# Side-chain changes in a minibinder against a bacterial SRPBCC family protein

The surface covered by this 87-residue minibinder, on a bacterial SRPBCC family protein, spanned a largely nonpolar helical patch, strands of mixed aromatic and polar character, and several proline-containing loops.

Target sequence: MTTFATSREFPAPVENVFAAFSEPARLARWWGPAGFTNTFKICEFKPGGRWSFAMHGPDGRSYPNESVFAEIAAPHRIVVQHVSEPQFRLTITLAPTAVGTVVNWSQEFASAETARAVEHIVVPANEQNLDRLMAEVLAASPSARRAD

Starting binder: HRGLEELDYEEFIDLVIAIALGSNPTPEERADVRRHAEVAWRFHIESLRRRNRPAQDELSSYLYGALQFGRAREFLRDFAAALLARQ

Co-folded model of the target and the binder:
């Protein structure tokens, strides 16, 4: 087993969820587990584009991240290849549902030994990352701003 | 959710080695990193014993961040030194 997968249903159209990825200022706001912030150096949101940034932990430390947008098929699919070790490939798909969008988040590591070793860090982090994506999408939604 | 508190000593050491060195480290590389990983282990166990949530979160955030940049061996060494200086 080399892959950690989770899914979440969002009460928003696919295009609204996709915009949280395709707009760099938004992507920078929600990317990472709780307490992390981001400074983007390069964010070429296109197939094969470079994504070079620093993640800033709640501990005050900064962690460089080098990735490539290996695939983008708007508005349904984004594949991120983490370039540095440990390498992993994150596949995110967005599919319409009767009530919104289901987001599938699939993180594949190069080896089962690496995946097993890091499970207790990455699995909770993936859930927090989806929590933050949800908050970002809902904050931007016209429905969320209707205080009727 | 599976957090760090579920790991025994060897599982925790394996996690730190994977972050610092990736897959298939040499015995020499493992031995070098293991010394620093044991400092992190002692910090982890103490944080659990004291129910110190901020320390637990500090460690989790550090390990997640270190995983992202792939040169974590020196970063781990510096982290271990910083933990020792706080004692």
């Amino acid at each position: 087993m080399t892959t950690f997968a989770t899914s979440r249903e969002f009460p928003a159209p696919v295009e609204n969820v996709f915009a949280a990825f395709s707009e760099p200022a938004r992507l920078a706001r929600w990317w990472g587990p709780a307490g992390f912030t981001n400074t983007f150096k390069i964010c070429e949101f296109k197939p094969g584009g470079r994504w070079s940034f620093a993640m800033h932990g709640p501990d005050g430390r900064s962690y460089p991240n080098e990735s490539v947008f290996a695939e983008i098929a708007a508005p349904h699919r984004i594949v991120v290849q983490h370039v540095s070790e440990p390498q992993f490939r994150l596949t995110i798909t967005l599919a319409p549902t009767a009530v919104g969008t289901v987001v599938n988040w699939s993180q594949e590591f190069a080896s089962a030994e690496t995946a097993r070793a890091v499970e207790h860090i990455v699995v909770p982090a993936n859930e927090q990352n989806l929590d933050r994506l949800m908050a970002e999408v809902l904050a931007a939604s016209p429905s969320a701003r209707r205080a009727d | 959710h599976r957090g760090l508190e579920e790991l025994d000593y060897e599982e925790f050491i394996d996690l730190v080695i994977a972050i610092a060195l990736g897959s298939n480290p040499t015995p020499e590389e493992r031995a070098d990193v293991r010394r620093h990983a044991e400092v992190a282990w002692r910090f982890h166990i103490e944080s659990l014993r004291r129910r110190n949530r901020p320390a637990q979160d500090e460690l989790s955030s550090y390990l997640y961040g270190a995983l992202q940049f792939g040169r974590a061996r020196e970063f781990l060494r510096d982290f271990a030194a910083a933990l020792l200086a706080r004692q």

All structures and binding outcomes were computational estimates, and none was measured. Each mutant was made from, and compared with, the incumbent (the best design so far), and its changes were carried forward only where stated. Residues belong to the binder unless assigned to the target.

## Phe15 and Leu19

The first mutant carried phenylalanine in place of Leu15 and leucine in place of Ile19, both in helix 1. Leu15 had rested on target Ala117, Val118 and Ile121; Ile19 had no steady contact. The predicted effect was strongly negative. No reliable binding pose emerged, possibly because the ring crowded the target helix, although neither change was tested alone.

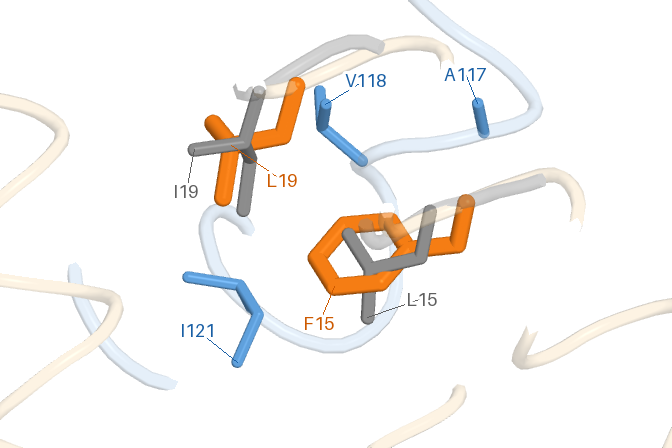
Phe15 and Leu19 overlaid on the earlier pose near target Ala117, Val118 and Ile121, with old side chains gray, new ones orange and target residues blue. Dashes in these pictures mark polar contacts in a single prediction; a bond that most other predictions lack is treated as absent in the text.

## Ser67

Serine was put in place of Leu67, a helix 3 residue touching target Pro86. The calculation disfavored it. Serine only grazed that proline, and Tyr64 and Gln68 lost contact with target Met55, suggesting that bulk at position 67 helped seat the helix.

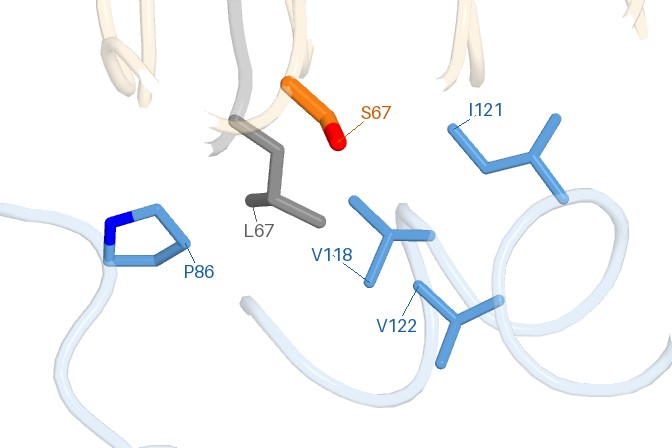
Serine in place of Leu67, beside target Pro86, Val118 and Ile121.

## Gln4, Trp69 and Leu82

Glutamine stood in place of Leu4, tryptophan in place of Phe69 and leucine in place of Ala82. Loop residues Leu4 and Phe69 had touched target Ile121 and target Tyr63 and Pro64, respectively; Ala82 had scarcely reached target Arg61. Together, the changes were expected to reduce affinity greatly. Gln4 made little contact and Trp69 kept only the proline, so lost nonpolar packing plausibly contributed.

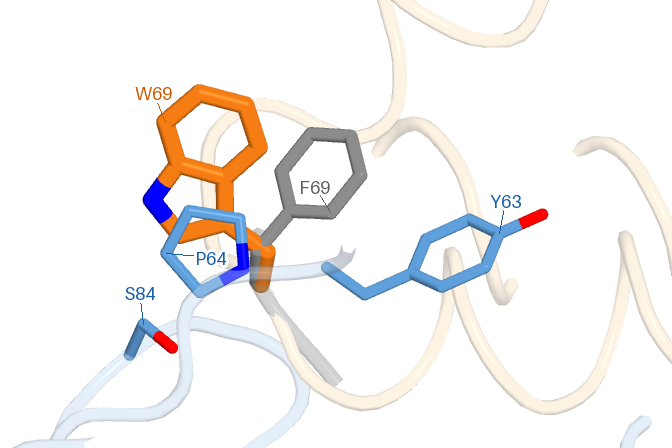
Tryptophan in place of Phe69, near target Tyr63 and Pro64.

## Met1, Val70 and Glu84

This mutant had methionine in place of His1, valine in place of Gly70 and glutamate in place of the noncontacting Leu84. His1 had touched target Glu127, and loop residue Gly70 had shared a backbone hydrogen bond with target Glu85. The predicted effect was negative. Met1 met target Val123, while Val70 lay against target Glu66 and Ser84 without that bond. No single cause could be separated.

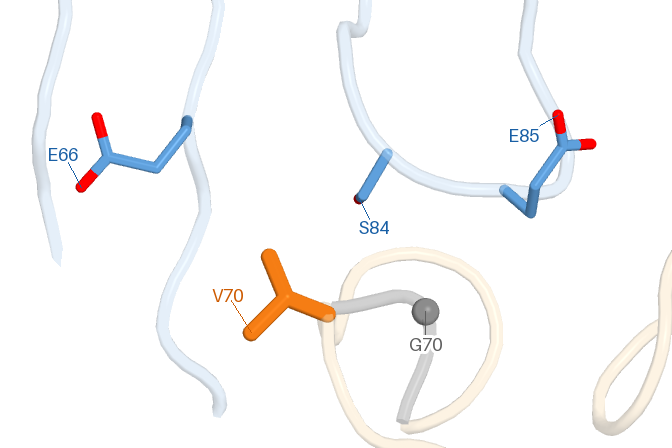
Valine in place of Gly70, with target Glu66, Ser84 and Glu85.

## Asn7 and Lys67

Asparagine in place of Leu7 accompanied lysine in place of Leu67. The leucines had contacted target His120 and Pro86, respectively. The pair was strongly disfavored by the calculation, and the binder could not be placed reliably. Burying a charge at position 67 was one possible cost, and losing Leu7 another.

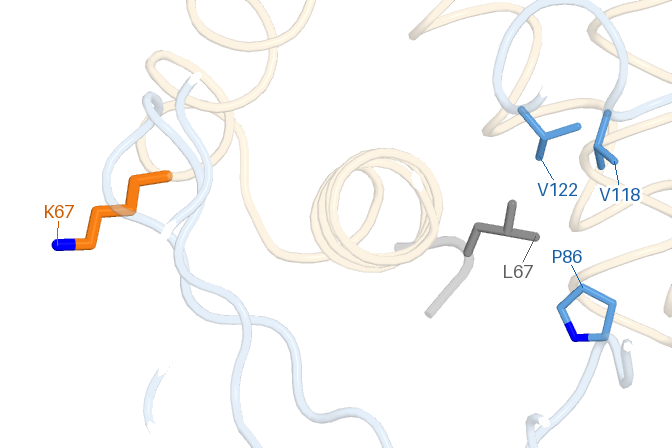
Lysine in place of Leu67, overlaid on the earlier pose near target Pro86, Val118 and Val122.

## Met69

Methionine was put in place of Phe69, which had lain on target Tyr63 and Pro64. This change was expected to enhance affinity, and the mutant became the incumbent. Methionine kept both contacts, perhaps fitting the strand more easily than a rigid ring. Elsewhere, Arg2 left target His120 for a salt bridge with target Glu119, and Gly70 lost its backbone bond.

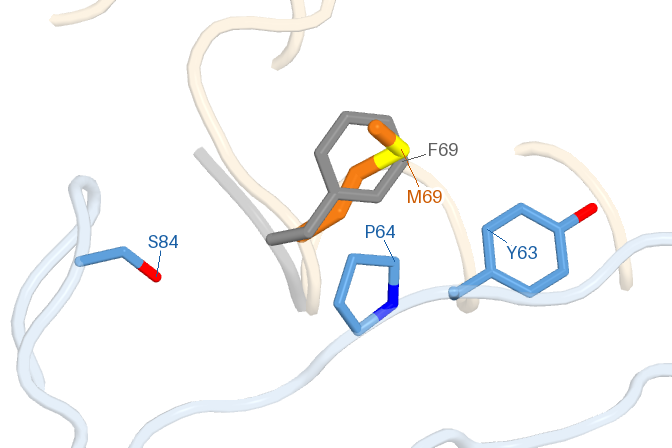
Methionine in place of Phe69, beside target Tyr63 and Pro64.

## Lys2, Tyr3 and Met65

The changes were lysine in place of Arg2, tyrosine in place of Gly3 and methionine in place of Gly65. Arg2 had paired with target Glu119, whereas both glycines made only marginal contact. The calculation heavily disfavored them. Tyr3 reached target Pro124 and Met65 reached target Phe36, Gly57 and Tyr63, but the salt bridge and several packing contacts disappeared. The added bulk may have displaced the binder.

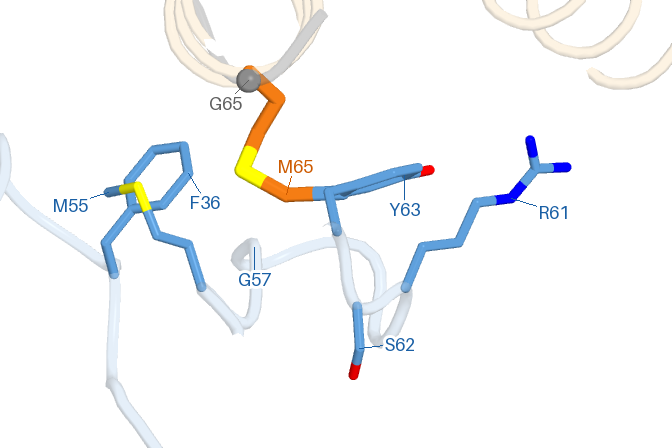
Methionine in place of Gly65, among target Phe36, Gly57 and Tyr63.

## Phe15, Ile18 and Val64

Phenylalanine in place of Leu15 was combined with isoleucine in place of Ala18 and valine in place of Tyr64. Leu15 had lain on the target helix, which Ala18 skimmed; Tyr64, in helix 3, had spanned target Pro33, Phe36, Met55, Ile121 and Ala125. A large reduction in affinity was expected. Phe15 kept its partners and Ile18 gained contacts, but Val64 missed target Met55 and Ala125, suggesting an underfilled site.

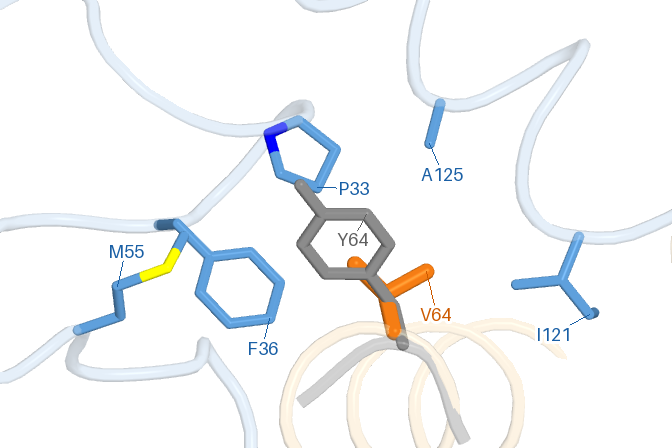
Valine in place of Tyr64, with target Pro33, Phe36, Met55, Ile121 and Ala125.

## Thr2, Tyr4 and Trp69

Threonine stood in place of Arg2, tyrosine in place of Leu4 and tryptophan in place of Met69. The old residues had supplied the salt bridge to target Glu119 and packing against target Ile121, Tyr63 and Pro64. The predicted effect was strongly negative. The bridge vanished, and Trp69 left target Tyr63 while gaining a backbone hydrogen bond to target Ser84. Tryptophan may have been too large, though it was never tested alone.

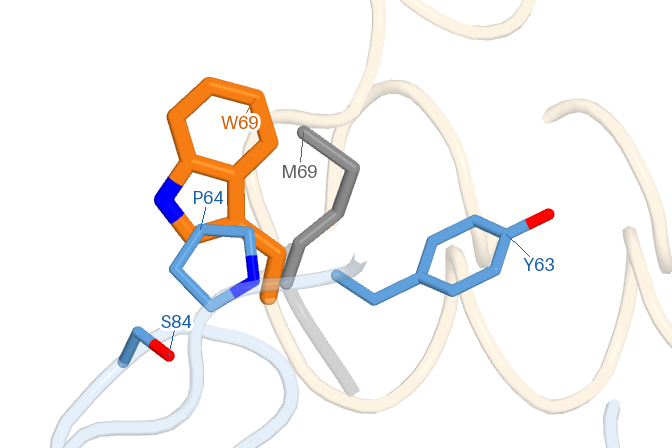
Tryptophan in place of Met69, near target Tyr63, Pro64 and Ser84.

## Arg7 and Ile79

Arginine was put in place of Leu7, which had touched target His120, and isoleucine in place of Phe79, which had met target Arg61 from helix 4. The calculation strongly disfavored the pair and gave no dependable pose. Contacts therefore could not explain the result.

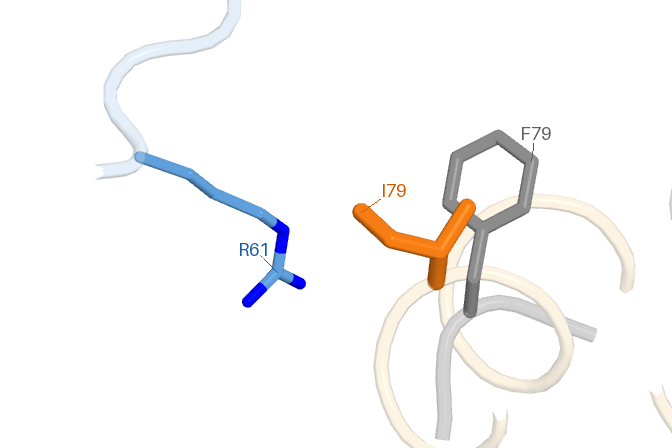
Isoleucine in place of Phe79, with target Arg61.

## Ile15, Leu61 and Val69

This mutant had isoleucine in place of Leu15, leucine in place of Ser61 and valine in place of Met69. Their predecessors had touched, respectively, the target helix, target Phe36 and Pro58, and target Tyr63 and Pro64. Affinity was expected to fall sharply. Leu61 and Val69 retained those partners, but Ile15 kept only target Ala117 and Leu4 lost target Ile121. Isoleucine's branching near the backbone may have fitted poorly.

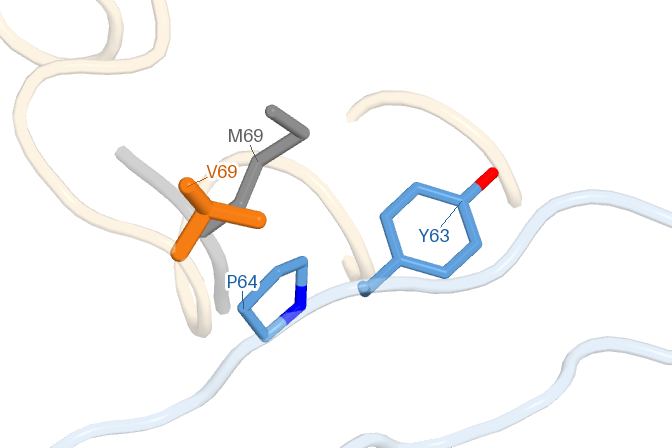
Valine in place of Met69, beside target Tyr63 and Pro64.

## Val62 and Glu82

Valine in place of Tyr62 accompanied glutamate in place of Ala82. Tyr62, in helix 3, had leaned on target Arg61; Ala82, in helix 4, had no steady partner. The predicted effect was positive, and both changes entered the incumbent. Glu82 formed a salt bridge with target Arg61, as did Glu58, while Ser61 and Val62 gained hydrogen bonds to target Asp59. Charge pairing and the room left by the ring could both have helped.

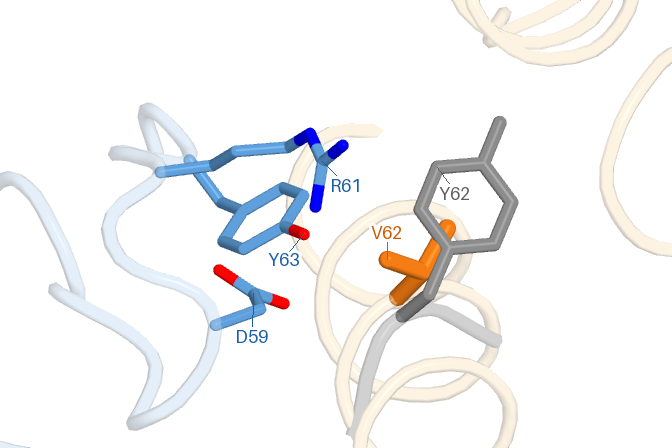
Valine in place of Tyr62, near target Asp59 and Arg61.

## His67 and Asn70

Histidine stood in place of Leu67, which had contacted target Pro86 and Val118, and asparagine in place of Gly70, which had brushed target Ser84 and Glu85. The predicted effect was neutral, and the incumbent remained. His67 reached target Phe88 and Phe109, among others, and Asn70 hydrogen-bonded to target Pro64 and Ser84. Leu4 and Leu63 lost target Ile121, perhaps cancelling these gains.

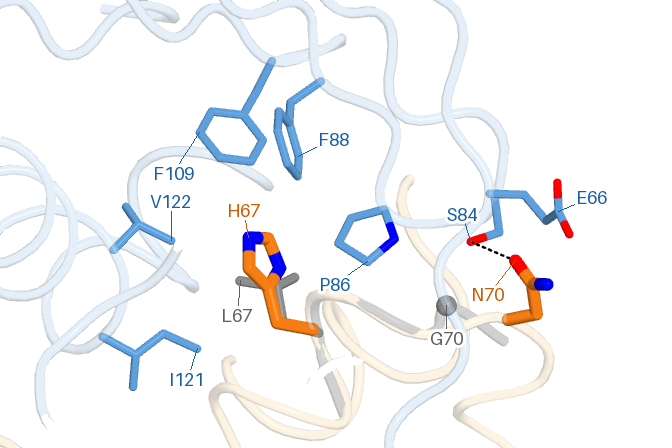
His67 and Asn70 in place of leucine and glycine, with target Ser84, Pro86, Phe88 and Phe109.

## Pro15, Ser22 and Leu64

The changes were proline in place of Leu15, serine in place of Gly22 and leucine in place of Tyr64. Leu15 had touched target Val118 and Ile121, Gly22 had grazed target Glu85, and Tyr64 had extended from target Pro33 to Ala125. The combination was strongly disfavored by the calculation. Pro15 lost target Ile121 and Leu64 lost target Ala125. Proline may also have distorted helix 1.

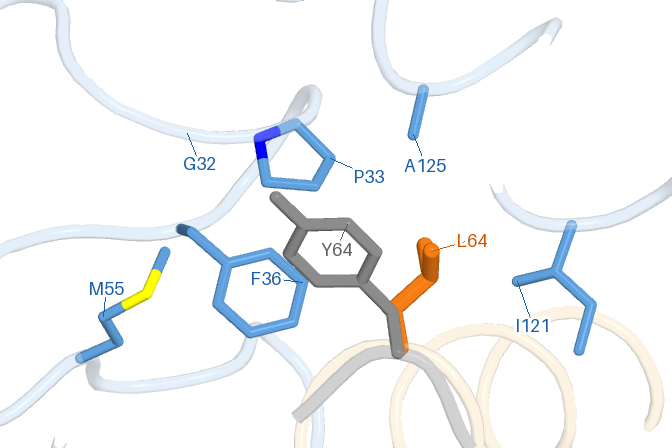
Leucine in place of Tyr64, among target Pro33, Phe36, Ile121 and Ala125.

## Ser69

Serine was put in place of Met69, the neighbor of target Tyr63 and Pro64. Predicted affinity was essentially unchanged, so methionine stayed. Serine kept both contacts and hydrogen-bonded to the proline's backbone, which may have compensated for its smaller surface.

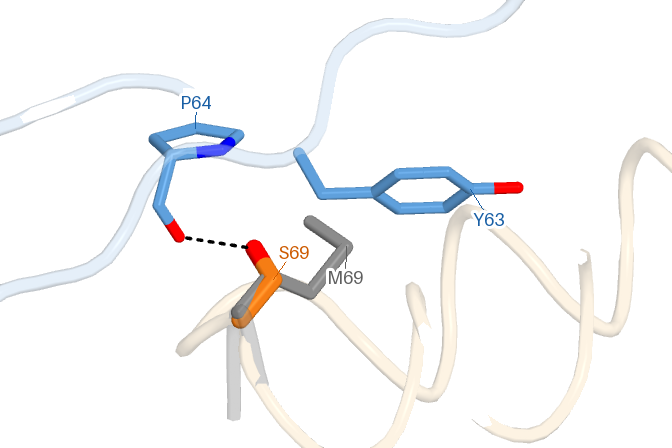
Serine in place of Met69, beside target Tyr63 and Pro64.

## Ser69, Thr70 and Glu75

Serine in place of Met69 was joined by threonine in place of Gly70 and glutamate in place of Phe75. Met69 had touched target Tyr63 and Pro64, Gly70 very little, and Phe75, in helix 4, target Arg61 and Tyr63. The calculation favored this mutant, which became the incumbent.

Ser69 made a backbone hydrogen bond to target Ser84, and Glu75 stayed on target Tyr63. Thr70 bonded backbone to backbone with target Pro64 and lay along target Asn65 and Glu66, while Leu67 and Gln68 reached target Phe88. Since Ser69 alone was neutral, the gain probably required at least one of its companions, perhaps through closer pairing of loop and strand.

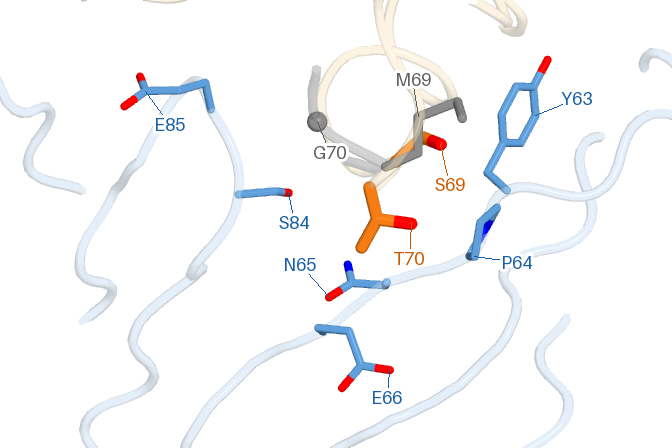
Ser69 and Thr70 in place of methionine and glycine, with target Pro64, Asn65, Glu66 and Ser84.

## Ser6 and Met75

Serine stood in place of Glu6, a loop residue hydrogen-bonded to target His120, and methionine in place of Glu75, which touched target Tyr63. The calculation showed no clear preference, and neither change was kept. Both interactions survived, suggesting that neither required a negative charge.

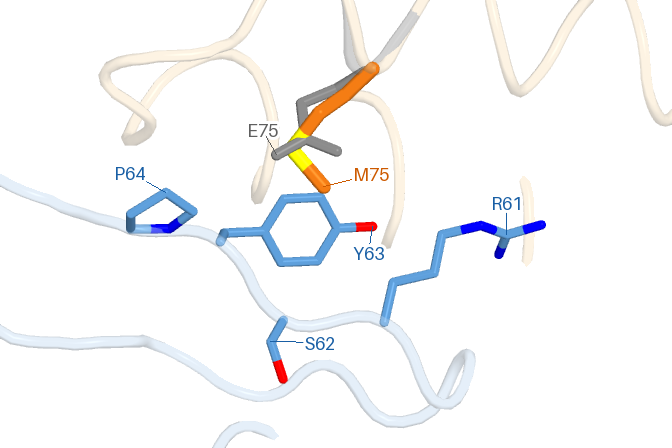
Methionine in place of Glu75, near target Arg61 and Tyr63.

## Ala3 and Met68

Alanine in place of Gly3 accompanied methionine in place of Gln68. Gly3 had skimmed target His120; Gln68, in helix 3, had contacted target Met55 and Phe88 and hydrogen-bonded to target Asn65 and His82. Little effect on affinity was expected, and the incumbent stood. Methionine preserved the packing and the backbone bond to target Asn65, so the side-chain amide appeared dispensable.

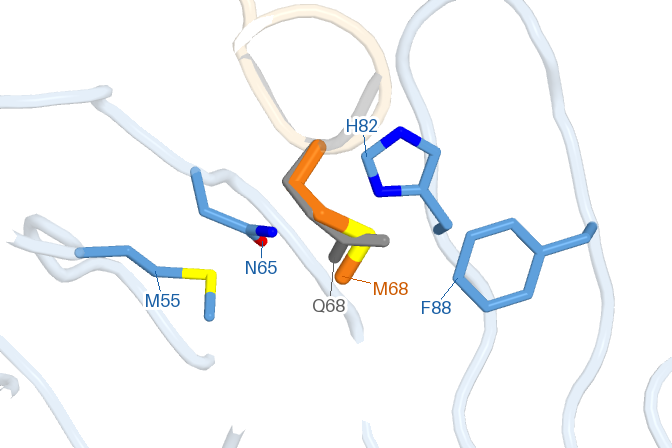
Methionine in place of Gln68, with target Met55, Asn65, His82 and Phe88.

## Phe64, Met68 and Leu72

This mutant carried phenylalanine in place of Tyr64, methionine in place of Gln68 and leucine in place of Ala72. Tyr64 had touched target Pro33, Phe36, Ile121 and Ala125, Gln68 had bonded to target Asn65 and His82, and Ala72 had grazed target Glu85. The predicted effect was strongly negative. Phe64 kept the ring's contacts, but Met68 made no hydrogen bonds and Val62 lost its bond to target Asp59. Because Met68 had been tolerated before, the missing hydroxyl, the bulkier Leu72 or the combination seemed likelier causes.

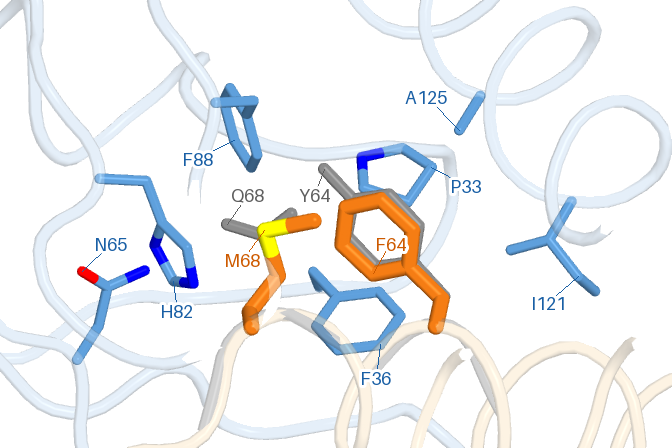
Phe64 and Met68 in place of tyrosine and glutamine, with target Phe36, Asn65, His82 and Ile121.

## The final design and the target's preferences

The best design was the mutant that brought Ser69, Thr70 and Glu75 to the inherited Val62 and Glu82. The calculation strongly favored it over the start and modelled its interface with confidence.

Final binder: HRGLEELDYEEFIDLVIAIALGSNPTPEERADVRRHAEVAWRFHIESLRRRNRPAQDELSSVLYGALQSTRAREELRDFAAELLARQ

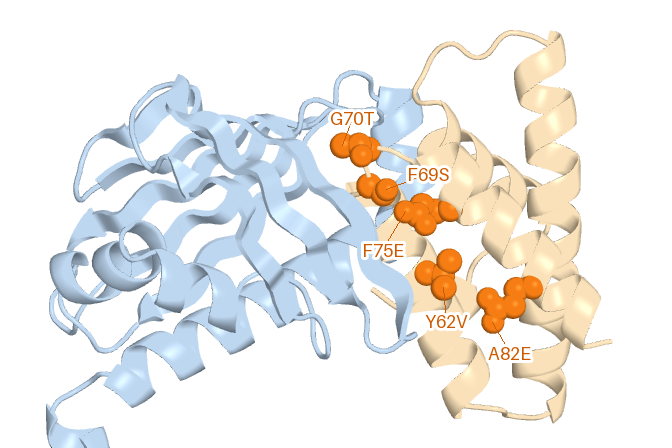
The final complex, with the target pale blue, the binder pale orange and side chains differing from the start as orange spheres.

The predictions favored a nonpolar core in which Leu4, Leu7, Leu15 and Leu63 covered the target helix around its Ile121. They favored tyrosine at position 64, linking that helix to target Pro33 and Phe36, and sizeable uncharged side chains at 67 and 68. At the rim, they preferred valine at 62 together with glutamate at 82, facing target Asp59 and Arg61, and a loop with small polar residues at 69 and 70 that hydrogen-bonded to target Ser84 and Pro64. Positions 6 and 75 appeared more permissive.

The clearest change to avoid, on these predictions, was shrinking Leu67 to serine. Lysine at 67, tryptophan at 69 and replacements of Leu4, Leu7, Leu15, Tyr64 or Phe79 appeared only in strongly disfavored mutants, but always alongside other changes, so their individual costs remained uncertain.